# Side-chain changes in a nanobody against archaeal ribosomal protein uL24

The site on uL24, a protein of the archaeal large ribosomal subunit, posed a problem of mixed chemistry. Its strands and loops placed small nonpolar side chains, chiefly valine and alanine, among lysines and acidic residues. A binder had to cover the nonpolar surface without burying nearby charges or backbone groups that lacked a partner.

Target sequence: MKSKQPRKQRKALFTAPLHQRNKQMGAMLSSELTNKHNKNAIPVLVGDTVKVMRGGHRGTEGKVVAVNYKKTTIAVEGVVSTKSDGTEVERPIHPSNVMITKLNLDDAERENILRRTKI

Starting nanobody (VHH) sequence: DVQLVESGGGLVQPGGSLRLSCAASGFTDSNYTMGWFRQAPGKEREFIGAIYWASGSTFYAVSVKGRFTISRDNSKNTLYLQMNSLRPEDTAVYYCAAGDIGSQSFPERLDYWGQGTLVTVSS

In silico complex, binder last:
Amino acid sequence: MKSKQPRKQRKALFTAPLHQRNKQMGAMLSSELTNKHNKNAIPVLVGDTVKVMRGGHRGTEGKVVAVNYKKTTIAVEGVVSTKSDGTEVERPIHPSNVMITKLNLDDAERENILRRTKI
Amino acid sequence: DVQLVESGGGLVQPGGSLRLSCAASGFTDSNYTMGWFRQAPGKEREFIGAIYWASGSTFYAVSVKGRFTISRDNSKNTLYLQMNSLRPEDTAVYYCAAGDIGSQSFPERLDYWGQGTLVTVSS
């Protein structure tokens, strides 16, 4: 029999932030970037250029235009699905399926993250 | 809470132009999408186009591509729809909507809606 107060129970389950979201947004760096920054992976940001490494869009390179922390997906220029009326909609992909080939350096927090590994 | 208020609708002649505005408030970050929909009398609500707020990247329905332009003013939290080369079939109530990234082409998945602004294209 269902509880008389199921909404309280569900609300409590979903209010805490999950540290897993940031870890899951990590994408590998290209070998050039790995050597330059002494890092194998970094959380993906809007503005990074990535190359798709798996799936039907393998080999497509494009700029990250959106990051969905709730679903752990990113939207990349050129990685799209076409609706029946011909409208293109970005097809979300998981960061584990991409490699960062160019970093967005217009974000001061990104620079702080990169700097922390060079001490 | 999130609120969306459209403005800028009105009567315009065929071939004319009109700019709609959608003032947004209540968002706590930039990690969302906004878009425009329209509904003509007796028809289902039609997707027009959307923007990823953080990047400013836009995309459009085929029916309006090349004629309509979506932009934003991040400092005013305002979304714009510039409509050019208007035709009588563009007559509709135009809605601003917002929600999670990936939902922008699916009206049933968008959490927040404005009340709409009427655009009439008639000679």

All structures and binding outcomes here were computed predictions, and none was measured experimentally. Residues were numbered sequentially along each chain, not by an antibody convention. Each variant was built on the working design, the best one up to that point. The first working design was the starting nanobody, which could not be placed reliably on the target.

## Y52I and S57D

Compared with the working design, the binder carrying Y52I and S57D showed a loss of predicted affinity. These CDR2 changes removed an aromatic ring and added a negative charge. Neither binder had a dependable pose, so contacts could not explain the loss, and both changes were dropped.

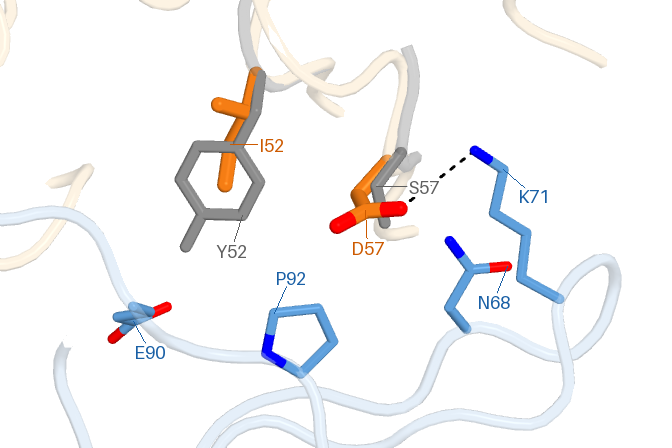
Y52I and S57D are overlaid near target N68, K71, E90 and P92, with old side chains gray, new ones orange and target residues blue. Here and below, any dashes link polar atoms that lie close in one sampled model; the discussion ignores those that don't recur across predictions.

## Y52W and I101H

With Y52W and I101H, predicted binding weakened. The variant enlarged the ring in CDR2 and replaced a hydrophobic CDR3 side chain with a polar imidazole. Its placement was also uncertain, and the loss could not be assigned to either change. The starting nanobody remained the working design.

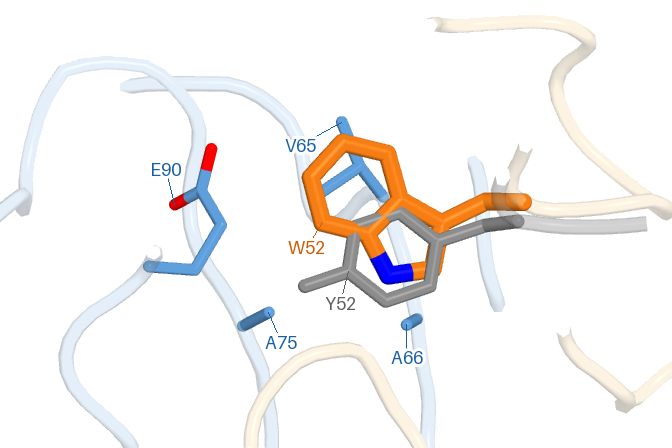
Y52W is shown beside target V65, A66, A75 and E90.

## I101V

Introduced into the binder, I101V improved the modelled affinity and was carried forward. A credible pose now emerged, in which binder V101 rested against target A66 and formed a backbone hydrogen bond with target N68. Valine keeps the branching of isoleucine with one carbon fewer, which may have let CDR3 settle closer to this strand.

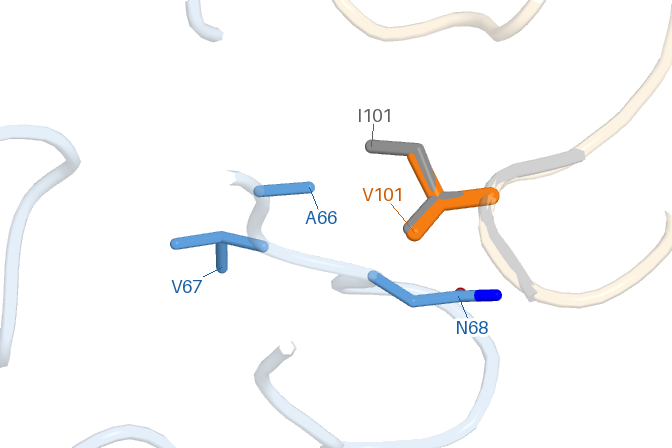
I101V is shown in an overlay with target A66, V67 and N68.

## Y52R, S55A and D100R

Relative to the working design, the variant with Y52R, S55A and D100R showed a large loss of predicted affinity and was set aside. Binder Y52 had lain against target V65, A66 and E90, hydrogen-bonding to the glutamate. Binder S55 had contacted target V65 and hydrogen-bonded to its backbone, whereas binder D100 had only grazed target K70. No reliable pose remained. Disruption of the CDR2 contacts was a plausible cause, although this variant did not separate the three changes.

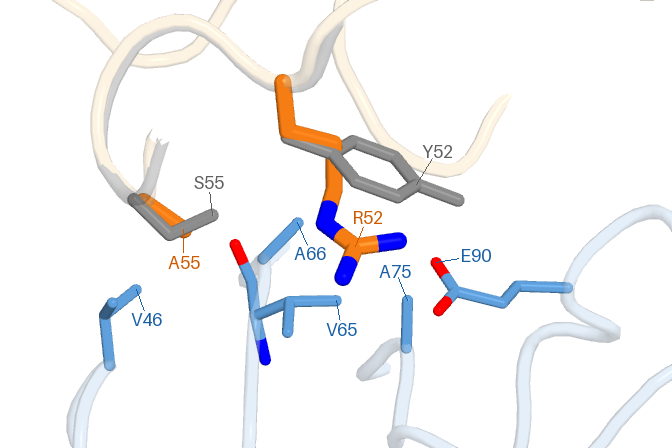
Y52R and S55A are laid onto the earlier pose near target V46, V65, A66 and E90.

## S55V

With S55V, computed binding weakened, and serine was retained. Valine lacks the hydroxyl with which binder S55 could hydrogen-bond to the backbone of target V65, and the variant had no well-defined pose. Despite the nonpolar neighbour, this CDR2 position appeared to suit a small polar group, whether for its hydrogen bond or its modest bulk.

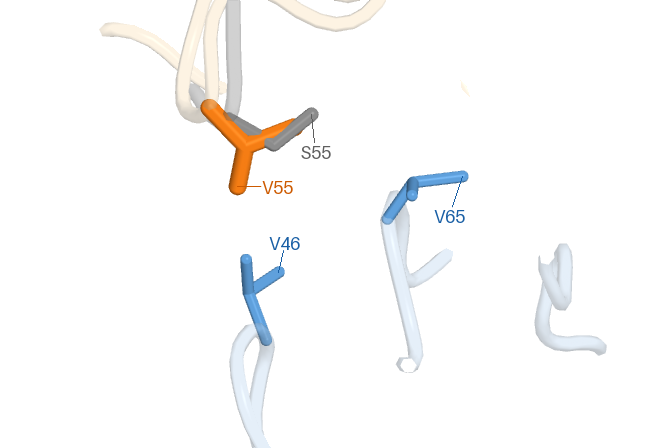
S55V is laid onto the earlier pose beside target V46 and V65.

## Y52W, S57F and S105D

Introduced together, Y52W, S57F and S105D severely compromised the predicted affinity, and none was kept. Binder Y52 and S57 had both leaned on target V65, while binder S105 had lightly touched target K83 and V89. The variant could not be placed with confidence. Two larger rings may have crowded the same valine, but a contribution from the new aspartate could not be excluded.

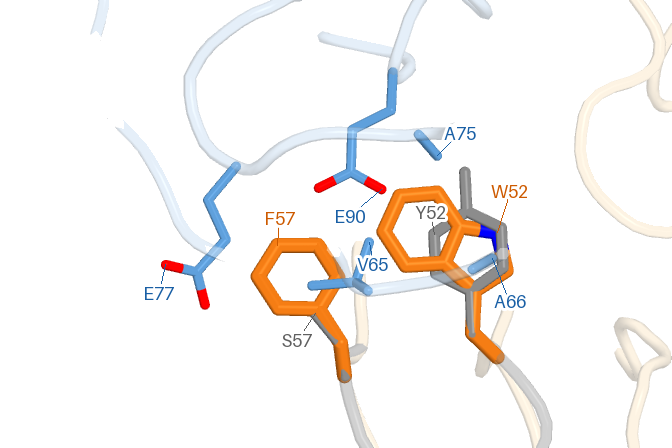
Y52W and S57F are laid onto the earlier pose near target V65, A66, A75, E77 and E90.

## Y52R

Against the working design, the binder carrying Y52R alone showed a large drop in expected affinity and was discarded. No dependable pose replaced the one in which tyrosine had met target V65, A66 and E90. Arginine could in principle pair with that glutamate, but its flexible, charged side chain was probably a poor cover for the valine and alanine.

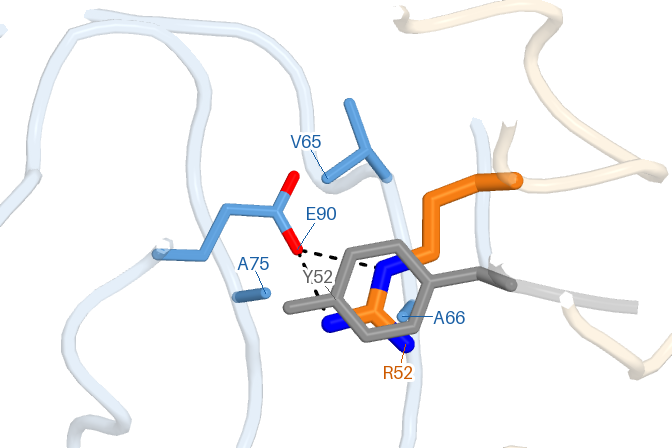
Y52R is shown with target V65, A66, A75 and E90.

## F106D

With F106D, predicted binding improved, and the variant became the working design. Neither phenylalanine nor aspartate at this CDR3 position made a persistent contact with the target, so direct contacts did not explain the gain. The pose shifted, which could reflect an indirect effect on loop conformation.

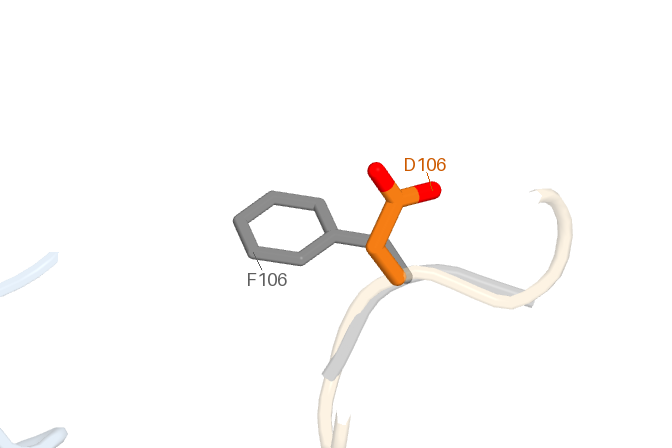
F106D is shown in an overlay, with no target residue near enough to be drawn.

## V101Y and Y112F

Introduced into the binder, V101Y and Y112F lowered the computed affinity and were not retained. Binder V101 had been in contact with target A66 and N68, but in the altered pose the tyrosine met only N68. At binder position 112, a faint contact with target A12 disappeared. The larger residue at 101 may have fitted the strand less well, although its effect was not isolated.

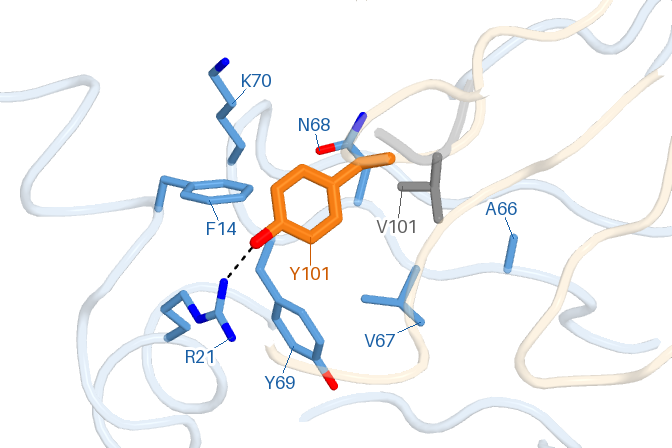
V101Y is shown among target F14, R21 and residues A66 to K70.

## Y52F, A54L and R109Q

Compared with the working design, the binder carrying Y52F, A54L and R109Q gained predicted affinity, and all three changes were carried forward. In a shifted pose, binder F52 lacked the hydrogen bond to target E90 but lay against target A75 as well as V65, A66 and E90. Binder L54 rested on target V46, which alanine had scarcely reached. Binder R109 had held a positive charge near target K71, whereas the neutral glutamine merely brushed that lysine. Fuller nonpolar contact and relief of repulsion were both plausible contributors.

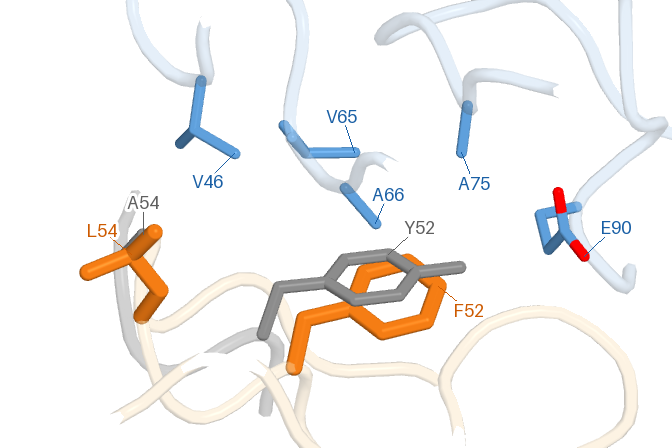
Y52F and A54L are shown with target V46, V65, A66, A75 and E90.

## F52Y and S105G

With F52Y and S105G, modelled binding improved, giving a new working design. Binder Y52 regained its hydrogen bond to target E90 and stayed against V65 and A66, though not A75. At binder position 105, glycine gave up the marginal contacts of serine with target K83 and V89.

The pose also moved. Binder F59 and Q104 came to rest on target V89, and Q104 gained a backbone hydrogen bond to target K83. Binder V62 lost its packing and backbone hydrogen bond with target T87, and binder V101 lost its backbone hydrogen bond to target N68. The restored hydroxyl, a more flexible CDR3, or both could have produced the gain.

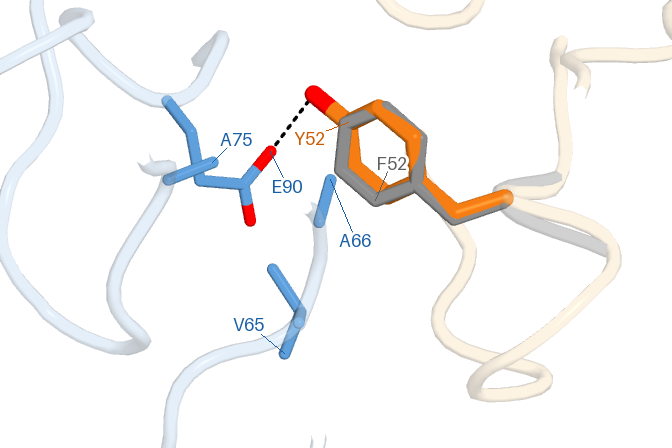
F52Y is shown beside target V65, A66, A75 and E90.

## L54M

Introduced into the binder, L54M left the predicted affinity about the same, and leucine was kept. Methionine lay against target V46 as leucine had, suggesting that this contact accepted nonpolar side chains of similar size but different shape.

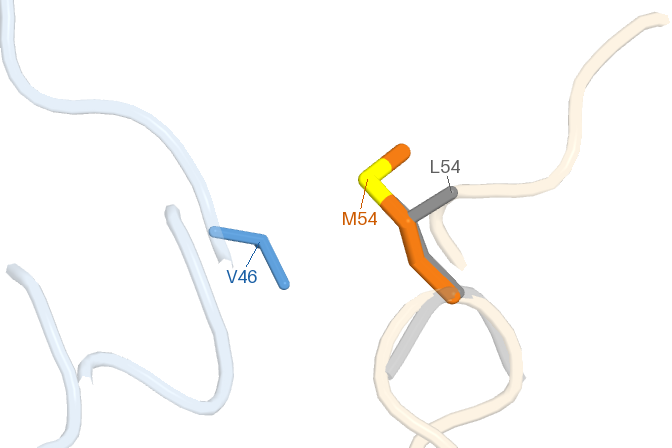
L54M is shown next to target V46.

## Y52R, S55D and F59R

Relative to the working design, the variant with Y52R, S55D and F59R showed a steep loss of computed affinity and was rejected. The replaced residues had covered target V65, A66 and V89 and hydrogen-bonded to target E90 and the V65 backbone. With charges at all three positions, no trustworthy pose was obtained. Y52R alone had been very costly in an earlier design, so the shares of the other changes remained unknown.

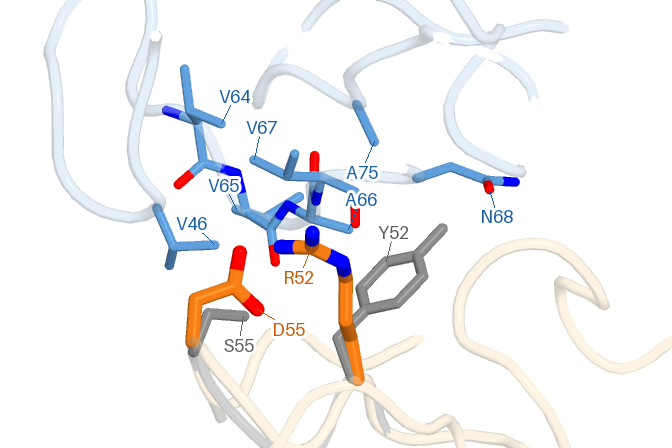
Y52R and S55D are laid onto the earlier pose near target V46, A75 and residues V64 to N68.

## Q104I

With Q104I, predicted binding weakened, and glutamine stayed. Binder Q104 had contacted target V89, formed a backbone hydrogen bond with target K83 and hydrogen-bonded to the backbone of target E90. Isoleucine only skimmed V89 and E90. The shifted pose restored the contacts of binder V62 with target T87 and the backbone hydrogen bond from binder V101 to target N68, but these apparently did not make up for the reach and polar amide of glutamine.

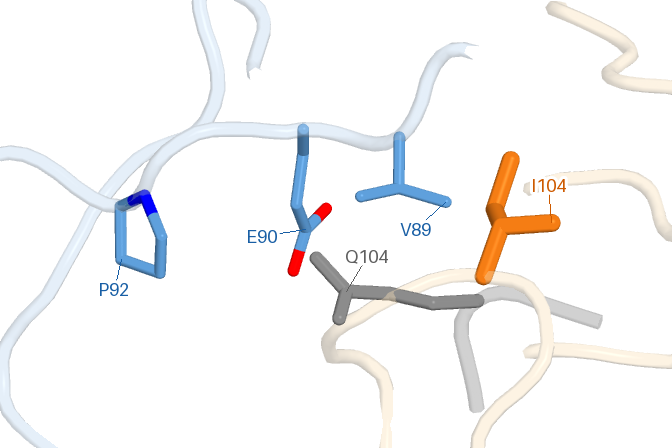
Q104I is shown with target V89, E90 and P92.

## S55N, S57G and F59R

Introduced together, S55N, S57G and F59R sharply reduced the expected affinity and were not adopted. Both binder serines had touched target V65, with S55 bonding to its backbone, and binder F59 had covered target V89. The variant had no reliable placement. A longer side chain at 55, none at 57 and a charge at 59 could each have disturbed the fit of CDR2.

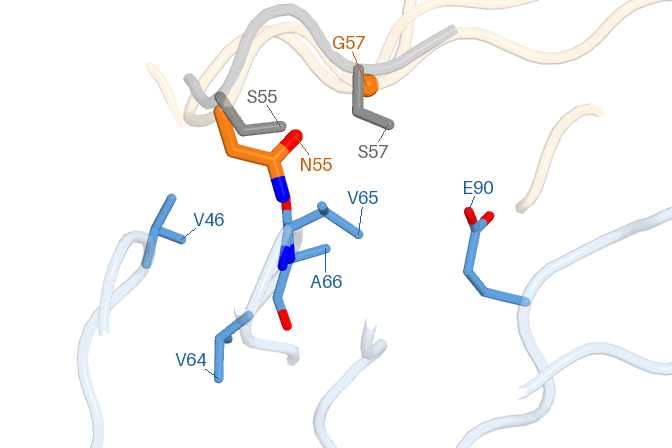
S55N and S57G are laid onto the earlier pose near target V46, V64, V65, A66 and E90.

## The design with A54L, I101V, S105G, F106D and R109Q

The best design overall was the one obtained with F52Y and S105G. Its predicted binding was far better than that of the starting nanobody, and its interface was modelled with moderate confidence.

Final sequence: DVQLVESGGGLVQPGGSLRLSCAASGFTDSNYTMGWFRQAPGKEREFIGAIYWLSGSTFYAVSVKGRFTISRDNSKNTLYLQMNSLRPEDTAVYYCAAGDVGSQGDPEQLDYWGQGTLVTVSS

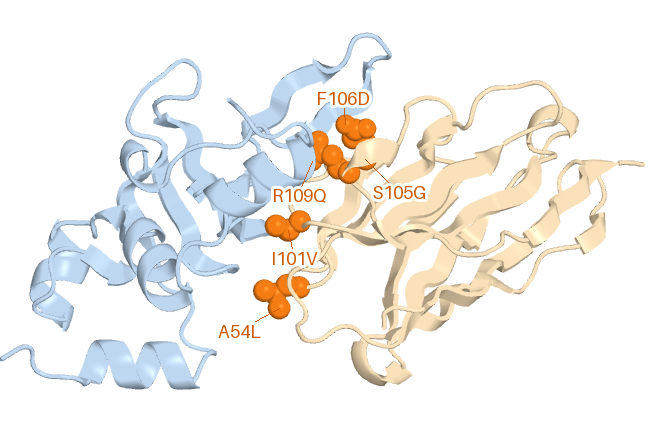
The whole complex is shown with the target pale blue, the binder pale orange and side chains that differ from the start as orange spheres.

The predictions favored a CDR2 that covered the target's small nonpolar residues while satisfying nearby polar groups. Binder position 52 suited a tyrosine over target V65 and A66, hydrogen-bonded to target E90, although phenylalanine also appeared in an improved variant. Serines at binder positions 55 and 57 fitted against target V65, leucine or methionine at 54 covered target V46, and binder F59 covered target V89.

In CDR3, they favored a compact valine at 101 against target N68 and a glutamine at 104 that bonded with target K83 and E90. Aspartate at binder position 106 helped without a steady contact, while G105 and Q109 were favored only in combinations. The modelled interface also included a salt bridge from binder D100 to target K70, a hydrogen bond from binder N31 to the target V67 backbone, and framework residues F47 and V62 against target T87 and G86, respectively.

The predictions most directly disfavored arginine at binder position 52, valine at 55 and isoleucine at 101 or 104. Combined changes argued more tentatively against larger rings at 52, 57 or 101, and against further charges on the CDR2 face that met the target's valines.